The target is a GRAM domain-containing protein, or possibly one domain of it. Its binding site is the exposed edge of a beta strand, together with the loops and short helix nearby.

Target sequence: MKFKRNITLQERLAKFTGHLVEINGAGLGLEPGRLQHVYKSSFIRVQGELFVPLSLQTIRVFDVKPPAVFRRVGIRTVFQSGKAFSNMKLVLIGSDFIEVQAKGKSPSRILFPLNQVEGIFPV

Starting 64-residue minibinder: MRFRDFERVRLRGSDPEPYVLVDLERSDGVYPKAYVITRDGEVYTVRPFVSLEELERIYEELNQ

Here is the predicted structure of the unmutated complex.
């Protein structure tokens, strides 16, 4: 499988320790914060608070180089009605998450826990 | 820190058994917010929708 990797969301986030991240989840209205620590027991520390990544909607990671290899996809999520994340650059399908290149000038990635994804479709 | 809107919940674990403070607005054992108090008295906010099982794992690792 071209984009499939045997890597968990927790393992992937460990690679981004020290990056600025944006935590999105139901009832959260947080500013981006520094990813301070990635624990073995599937939780992380961001700006002094703890989060369980698989309970979140998305995690955006800033300052990540644009991908050399990608496929354009649309992603439909359980939490956003109407227009989905359309025309995204798929980078990686892990064991429990999906990673795409975020739109915009600043290079960043968006990580979707698979439990938040209803479908992925080719563009 | 204010704890007036939270319930003390006993975690299974080391002796003495620890407590965490969880948001009273809970559903099916999943808490929107919790405070985990380590053996050294440090307080960590955990968000969102965390189960007691997850809180127990967090408590254990923070106290390593």
């Amino acid at each position: 499988m071209k984009f499939k990797r045997n890597i968990t969301l927790q393992e992937r986030l460990a690679k981004f320790t020290g990056h600025l991240v944006e935590i999105n989840g139901a009832g959260l209205g947080l500013e981006p914060g520094r990813l301070q620590h990635v624990y073995k027991s599937s939780f992380i520390r961001v700006q002094g608070e703890l989060f369980v990544p698989l309970s979140l909607q998305t995690i955006r990671v800033f300052d990540v180089k644009p991908p050399a290899v990608f496929r354009r996809v649309g992603i439909r999520t359980v939490f956003q009605s109407g227009k989905a994340f359309s025309n995204m650059k798929l980078v990686l399908i892990g064991s429990d998450f999906i990673e795409v290149q975020a739109k915009g000038k600043s290079p960043s990635r968006i990580l979707f826990p698979l439990n938040q994804v209803e479908g992925i479709f080719p563009v | 820190m204010r704890f007036r809107d939270f319930e003390r919940v006993r975690l299974r674990g080391s002796d003495p058994e620890p407590y965490v403070l969880v948001d009273l607005e809970r559903s099916d054992g999943v808490y929107p917010k919790a405070y985990v108090i380590t053996r050294d008295g440090e307080v960590y906010t955990v968000r969102p929708f965390v189960s007691l099982e997850e809180l127990e794992r967090i408590y254990e690792e923070l106290n390593q």

Every structure and binding outcome here comes from prediction, and none has been measured. At the start, binder Thr45 and Arg47 form backbone hydrogen bonds with target Leu50, while a binder helix rests against target Tyr39, Phe43 and Val52. Each step makes substitutions in the working design, the best binder so far.

Binder Pro48 touches target Leu28 and Leu56 and hydrogen-bonds through its backbone to Ser55, while binder Val50 touches target Val52. Is P48A+V50R likely to harm binding? No, it is predicted to help greatly, and it becomes the working design. Ala48 makes a backbone hydrogen bond with target Val52, and Arg50 packs against and hydrogen-bonds to target Leu54 and Ser55. Alanine has the backbone NH that proline lacks, which plausibly extends the strand pairing, though either substitution could drive the gain.

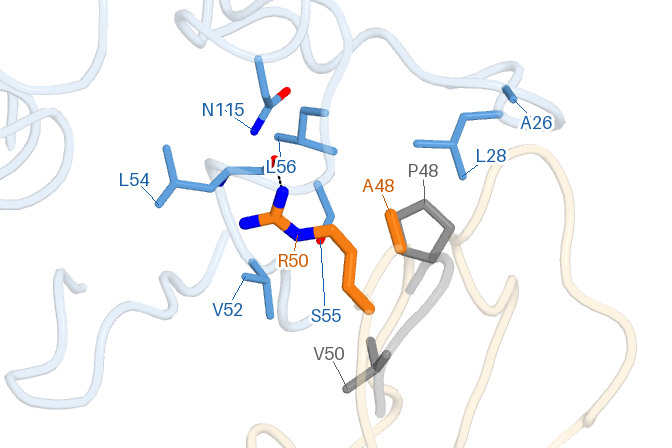
P48A+V50R near target Val52, Leu54 and Ser55, with old side chains gray, new ones orange and target residues blue. Dashes in these pictures mark polar contacts in a single prediction; the text goes by what most predictions agree on, which may be fewer bonds.

Binder Arg47 now lies against target Glu49 and Phe51, forming a salt bridge with the former. On the binder helix, Ile58, Glu61 and Leu62 share target Phe43, and Glu61 hydrogen-bonds to target Lys40 and Ser41. Does R47M+I58V+E61M+L62W enhance affinity? No, predicted affinity drops sharply. No reliable complex emerges, perhaps because methionines cannot replace those polar side-chain contacts.

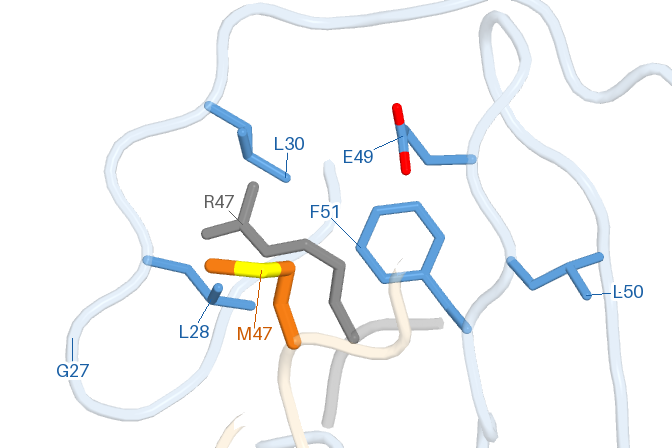
R47M beside target Glu49, Leu50 and Phe51.

What is Y44M+F49Y+I58M+E61I likely to do? Binder Tyr44, Phe49 and Ile58 meet target Leu50, Val52 and Phe43 respectively, and Glu61 holds the target's Lys40–Ser41 loop. Binding is likely much diminished, and the binder's placement becomes uncertain. One candidate cause is that isoleucine's side chain offers the loop no hydrogen bonds.

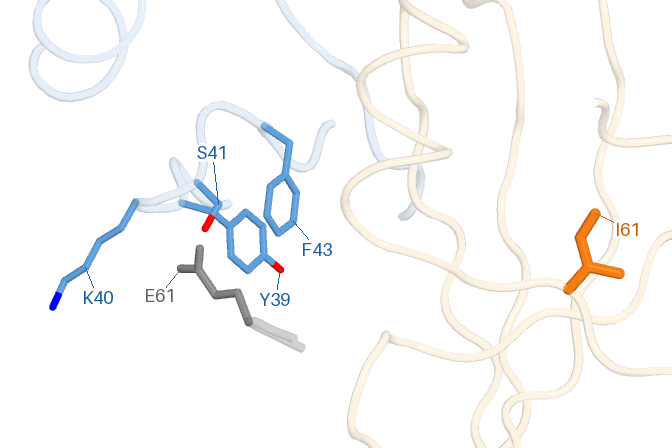
E61I, overlaid on the working design's pose, near target Tyr39, Lys40, Ser41 and Phe43.

Binder Arg10 has no lasting target contact, whereas Arg47 pairs with target Glu49. Would R10E+R47H bind any differently? Yes, far more weakly in the prediction, with no dependable bound arrangement. Histidine is shorter and mostly neutral, so it probably replaces the salt bridge poorly, but reversing the charge at position 10 may matter too.

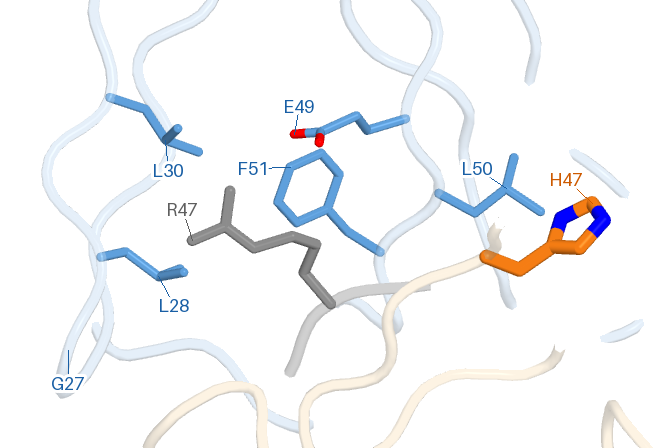
R47H, placed on the working design's pose, beside target Glu49 and Phe51.

What should we expect from R47V+L62Y, which replaces that same Arg47 and the leucine resting on target Tyr39 and Phe43? Probably much weaker binding. The variant cannot be placed with confidence. Valine has neither arginine's reach nor its charge, and tyrosine may crowd the target's rings.

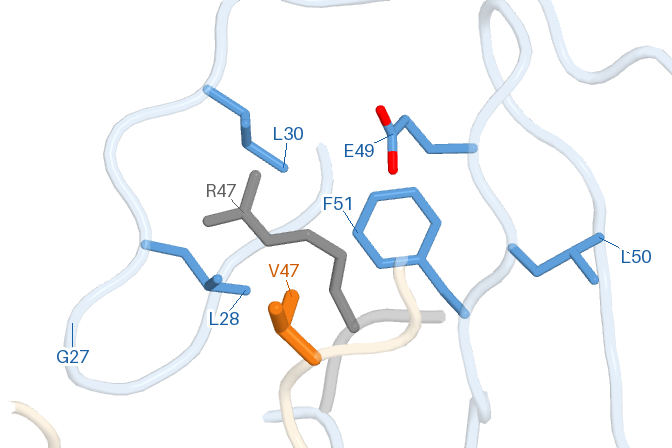
R47V near target Glu49, Leu50 and Phe51.

Does R47F+F49D+I58E+E61K make a better or worse binder? The outgoing residues meet target Glu49, Val52, Phe43 and Ser41, in that order. The prediction is a far worse binder, without a settled position. Putting carboxylates against hydrophobic surface is probably costly, as is giving up the salt bridge, but these effects cannot be separated.

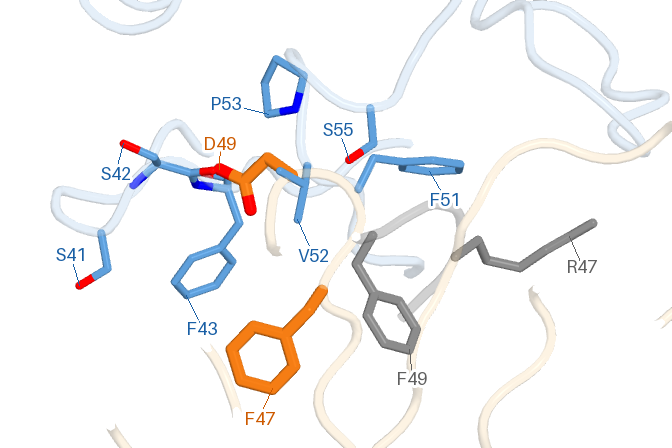
R47F+F49D, superimposed on the working design's pose, near target Phe51, Val52 and Ser55.

Binder Arg50 hydrogen-bonds to target Leu54 and Ser55, and binder Glu54 leans on target Val52. Is R50M+E54R likely to be harmful? Yes, very likely a large loss. There is no trustworthy geometry to inspect, but methionine cannot keep arginine's hydrogen bonds, and the charge reversal on the helix may add to the cost.

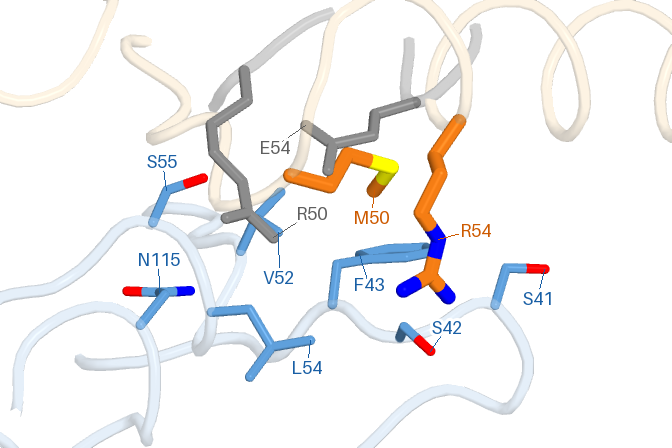
R50M+E54R, overlaid on the working design's pose, near target Val52, Leu54 and Ser55.

Does R50K+Y59F show enhanced affinity? It replaces the same Arg50, along with binder Tyr59, which has no steady partner on the target. No, predicted affinity is diminished. Lys50 touches target Ser55 but loses Leu54 and the hydrogen bonds, and binder Phe49 slips off target Val52. Phe59 stays out of contact, suggesting that positive charge alone is not enough at position 50.

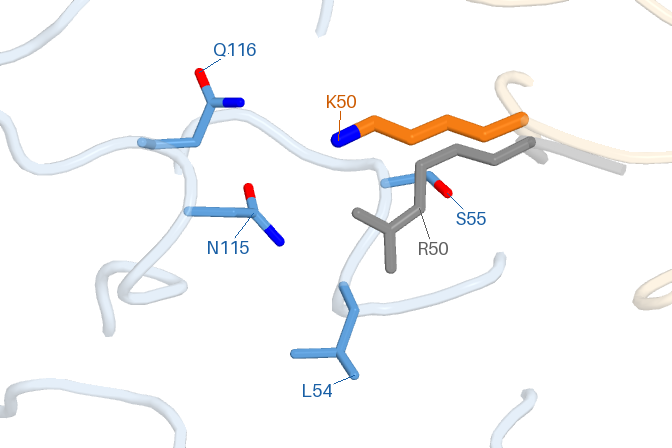
R50K beside target Leu54 and Ser55.

What is R4P+D23E+S27P+R47E likely to do? Of these binder residues, only Arg47 consistently engages the target, through Glu49, Leu50 and Phe51. The likely result is greatly diminished binding, with no well-defined complex. Glu47 could repel target Glu49, and the prolines could also distort the binder's loops.

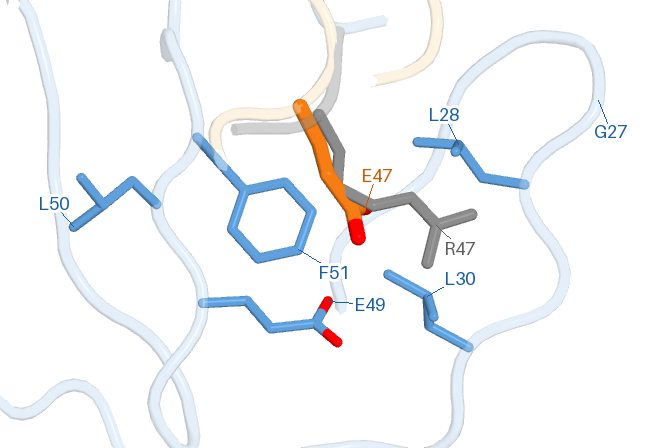
R47E near target Glu49 and Phe51.

Would R47F+R50Q, replacing the arginines that meet target Glu49 and Leu54–Ser55, change binding? Yes, it is predicted to be much weaker. Phe47 keeps the backbone bond and the packing against target Glu49 and Phe51, but has no salt bridge. Gln50 keeps only packing against target Ser55. Although binder Leu62 now reaches target Leu50, packing apparently cannot make up for the lost polar interactions.

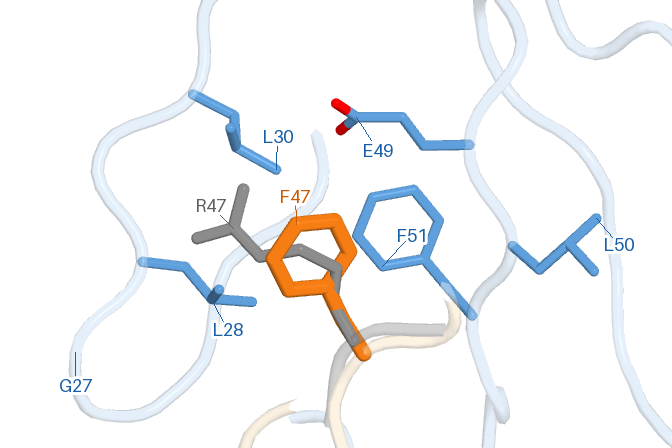
R47F beside target Glu49, Leu50 and Phe51.

Binder Asp28 and Gln64 make no regular target contact, while Arg47 pairs with target Glu49 and Phe49 covers target Val52. What would D28P+R47H+F49I+Q64A do to binding strength? Probably weaken it. His47 hydrogen-bonds to target Glu49 in place of the salt bridge, and Ile49 only grazes target Val52. New contacts from binder Tyr31 to target Ser55 and binder Leu62 to target Leu50 may cushion the loss.

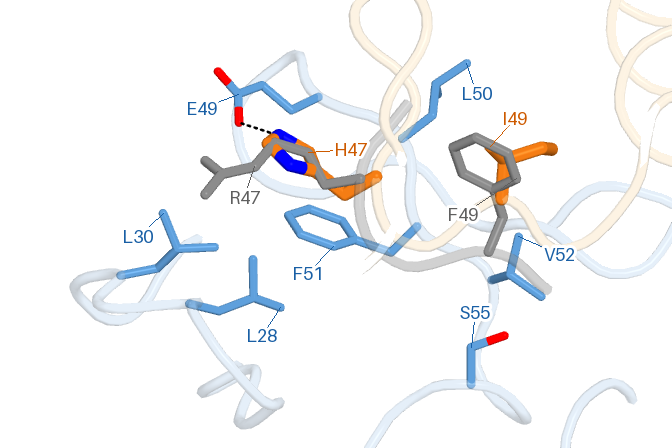
R47H+F49I near target Glu49, Phe51 and Val52.

Binder Val30 brushes target Ser55, and Thr45 touches target Glu49 while pairing with Leu50. Binder Glu53 has no steady contact, and Glu54 touches target Val52. Is V30E+T45R+E53S+E54D a better or worse binder? It is predicted to be better, and it becomes the working design. Arg45 keeps the backbone pairing, Asp54 stays on target Val52, Glu30 skims target Ala26, and Ser53 remains out of contact. The unchanged binder Tyr31 gains packing against target Gly25, Ala26 and Leu28, which may explain the improvement. Arg45 shows no salt bridge to target Glu49, and no single substitution can take the credit.

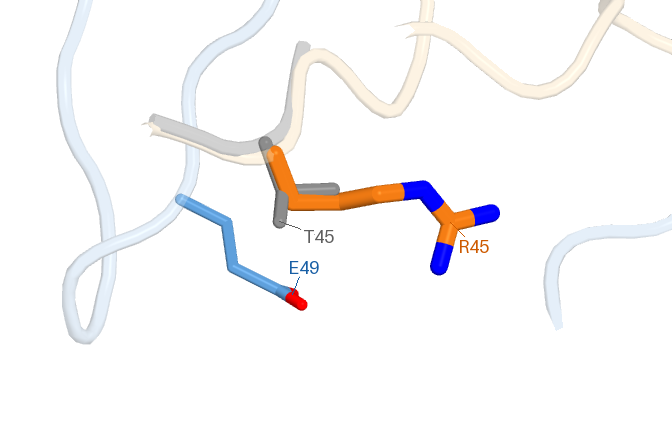
T45R beside target Glu49.

Is R10E+Y44F+R45L+R47H likely to hurt? Binder Arg10 is away from the contacts, Tyr44 and Arg45 engage target Leu50, and Arg47 pairs with target Glu49. Yes, the predicted harm is large. Phe44 and Leu45 keep their Leu50 contacts, but His47 trades the salt bridge for a hydrogen bond, and binder Ala48 and Phe49 both lose target Val52. A loosened strand pairing and reduced positive charge may both contribute.

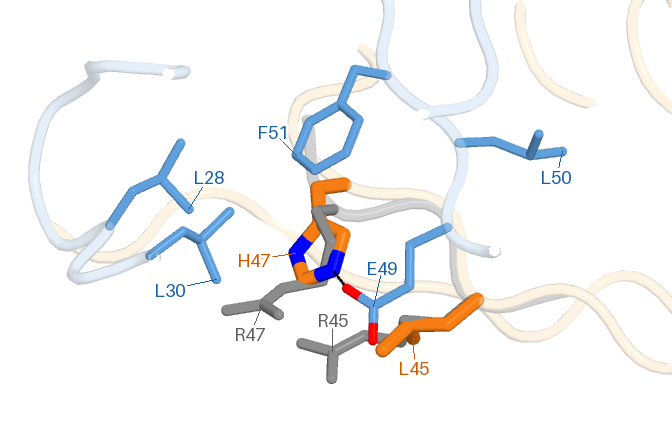
R45L+R47H near target Glu49, Leu50 and Phe51.

Does R47F+R50K+I58T+E61N improve affinity? The residues it replaces contact target Glu49, Leu54–Ser55, Phe43 and Lys40–Ser41, respectively. No, computed affinity falls steeply, and the bound position is unresolved. Weakening several anchors at once is a plausible reason.

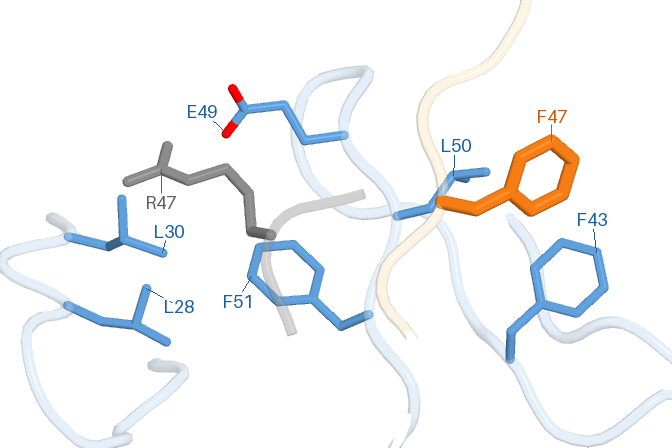
R47F, placed on the working design's pose, near target Glu49 and Phe51.

Binder Arg50 rests on target Leu54 and Ser55, and binder Asp54 on target Val52. Binder Arg57 and Glu61 both hydrogen-bond to target Ser41. What is R50W+D54Y+R57Y+E61D likely to do? Likely diminish binding severely, leaving no convincing complex. The bulky rings may not fit, and aspartate may be too short to reach the loop as glutamate does.

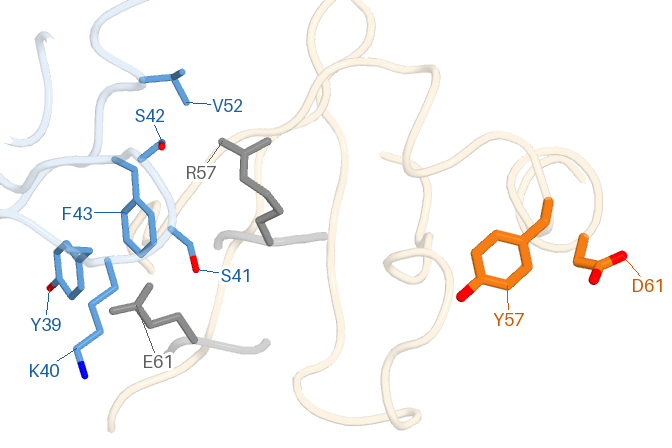
R57Y+E61D, overlaid on the working design's pose, near target Lys40, Ser41 and Phe43.

Binder Ile58 and Leu62 both cover target Phe43, with Leu62 also meeting target Tyr39. Would I58V+L62Q bind any differently? Yes, it is expected to bind far more weakly. It has no reliable placement even though every charged residue is retained, which suggests that this aromatic patch needs full hydrophobic cover. Valine is smaller and glutamine is polar, and either could be responsible.

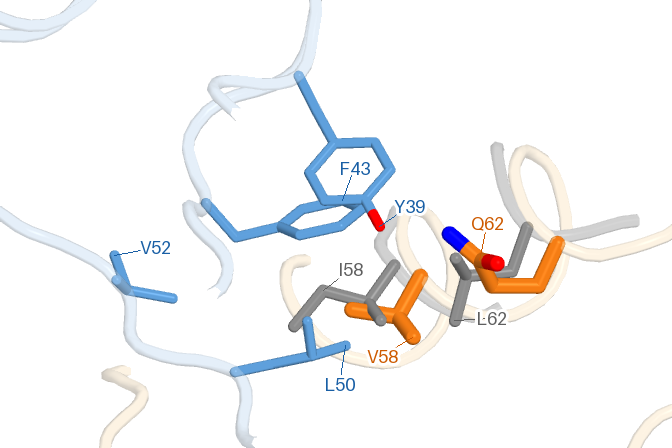
I58V+L62Q near target Tyr39, Phe43, Leu50 and Val52.

The best design overall combines P48A+V50R with V30E+T45R+E53S+E54D. It has a confidently modelled interface and is predicted to bind far better than the start.

Final sequence: MRFRDFERVRLRGSDPEPYVLVDLERSDGEYPKAYVITRDGEVYRVRAFRSLSDLERIYEELNQ

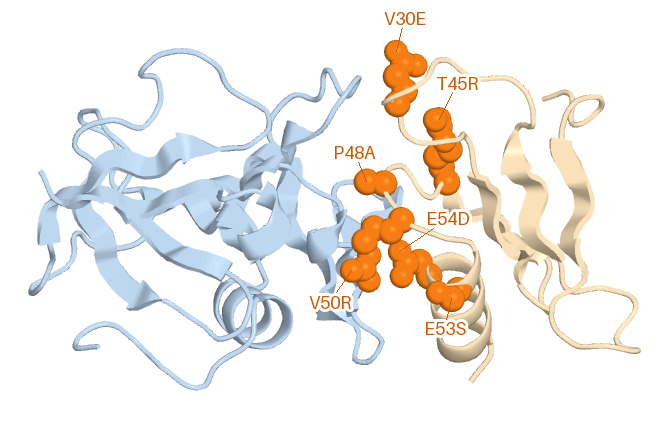
The whole final complex, with the target pale blue, the binder pale orange and side chains that differ from the start as orange spheres.

The predictions favor a binder that pairs its backbone with the target's strand edge, using positions 45 and 47 against target Leu50 and position 48 against target Val52. Alanine at 48 supplies a backbone NH that proline cannot. Around this pairing, binder Tyr44 and Val46 cover target Leu50, binder Phe49 and Asp54 meet target Val52, and binder Tyr31 lies against target Gly25, Ala26 and Leu28.

They also favor long, charged side chains at particular spots: Arg47 for target Glu49 and Phe51, Arg50 for target Leu54 and Ser55, and Glu61, alongside Arg57, for the target's Lys40–Ser41 loop. The aromatic patch of target Tyr39 and Phe43 is suited by the aliphatic Ile58 and Leu62 on the binder helix.

Because substitutions always come in groups here, each preference is an inference. With that caution, the predictions argue against giving up the salt bridge at binder position 47, treating lysine as equivalent to arginine at 50, replacing Phe49 or Glu61, or making the pair at 58 and 62 smaller and more polar.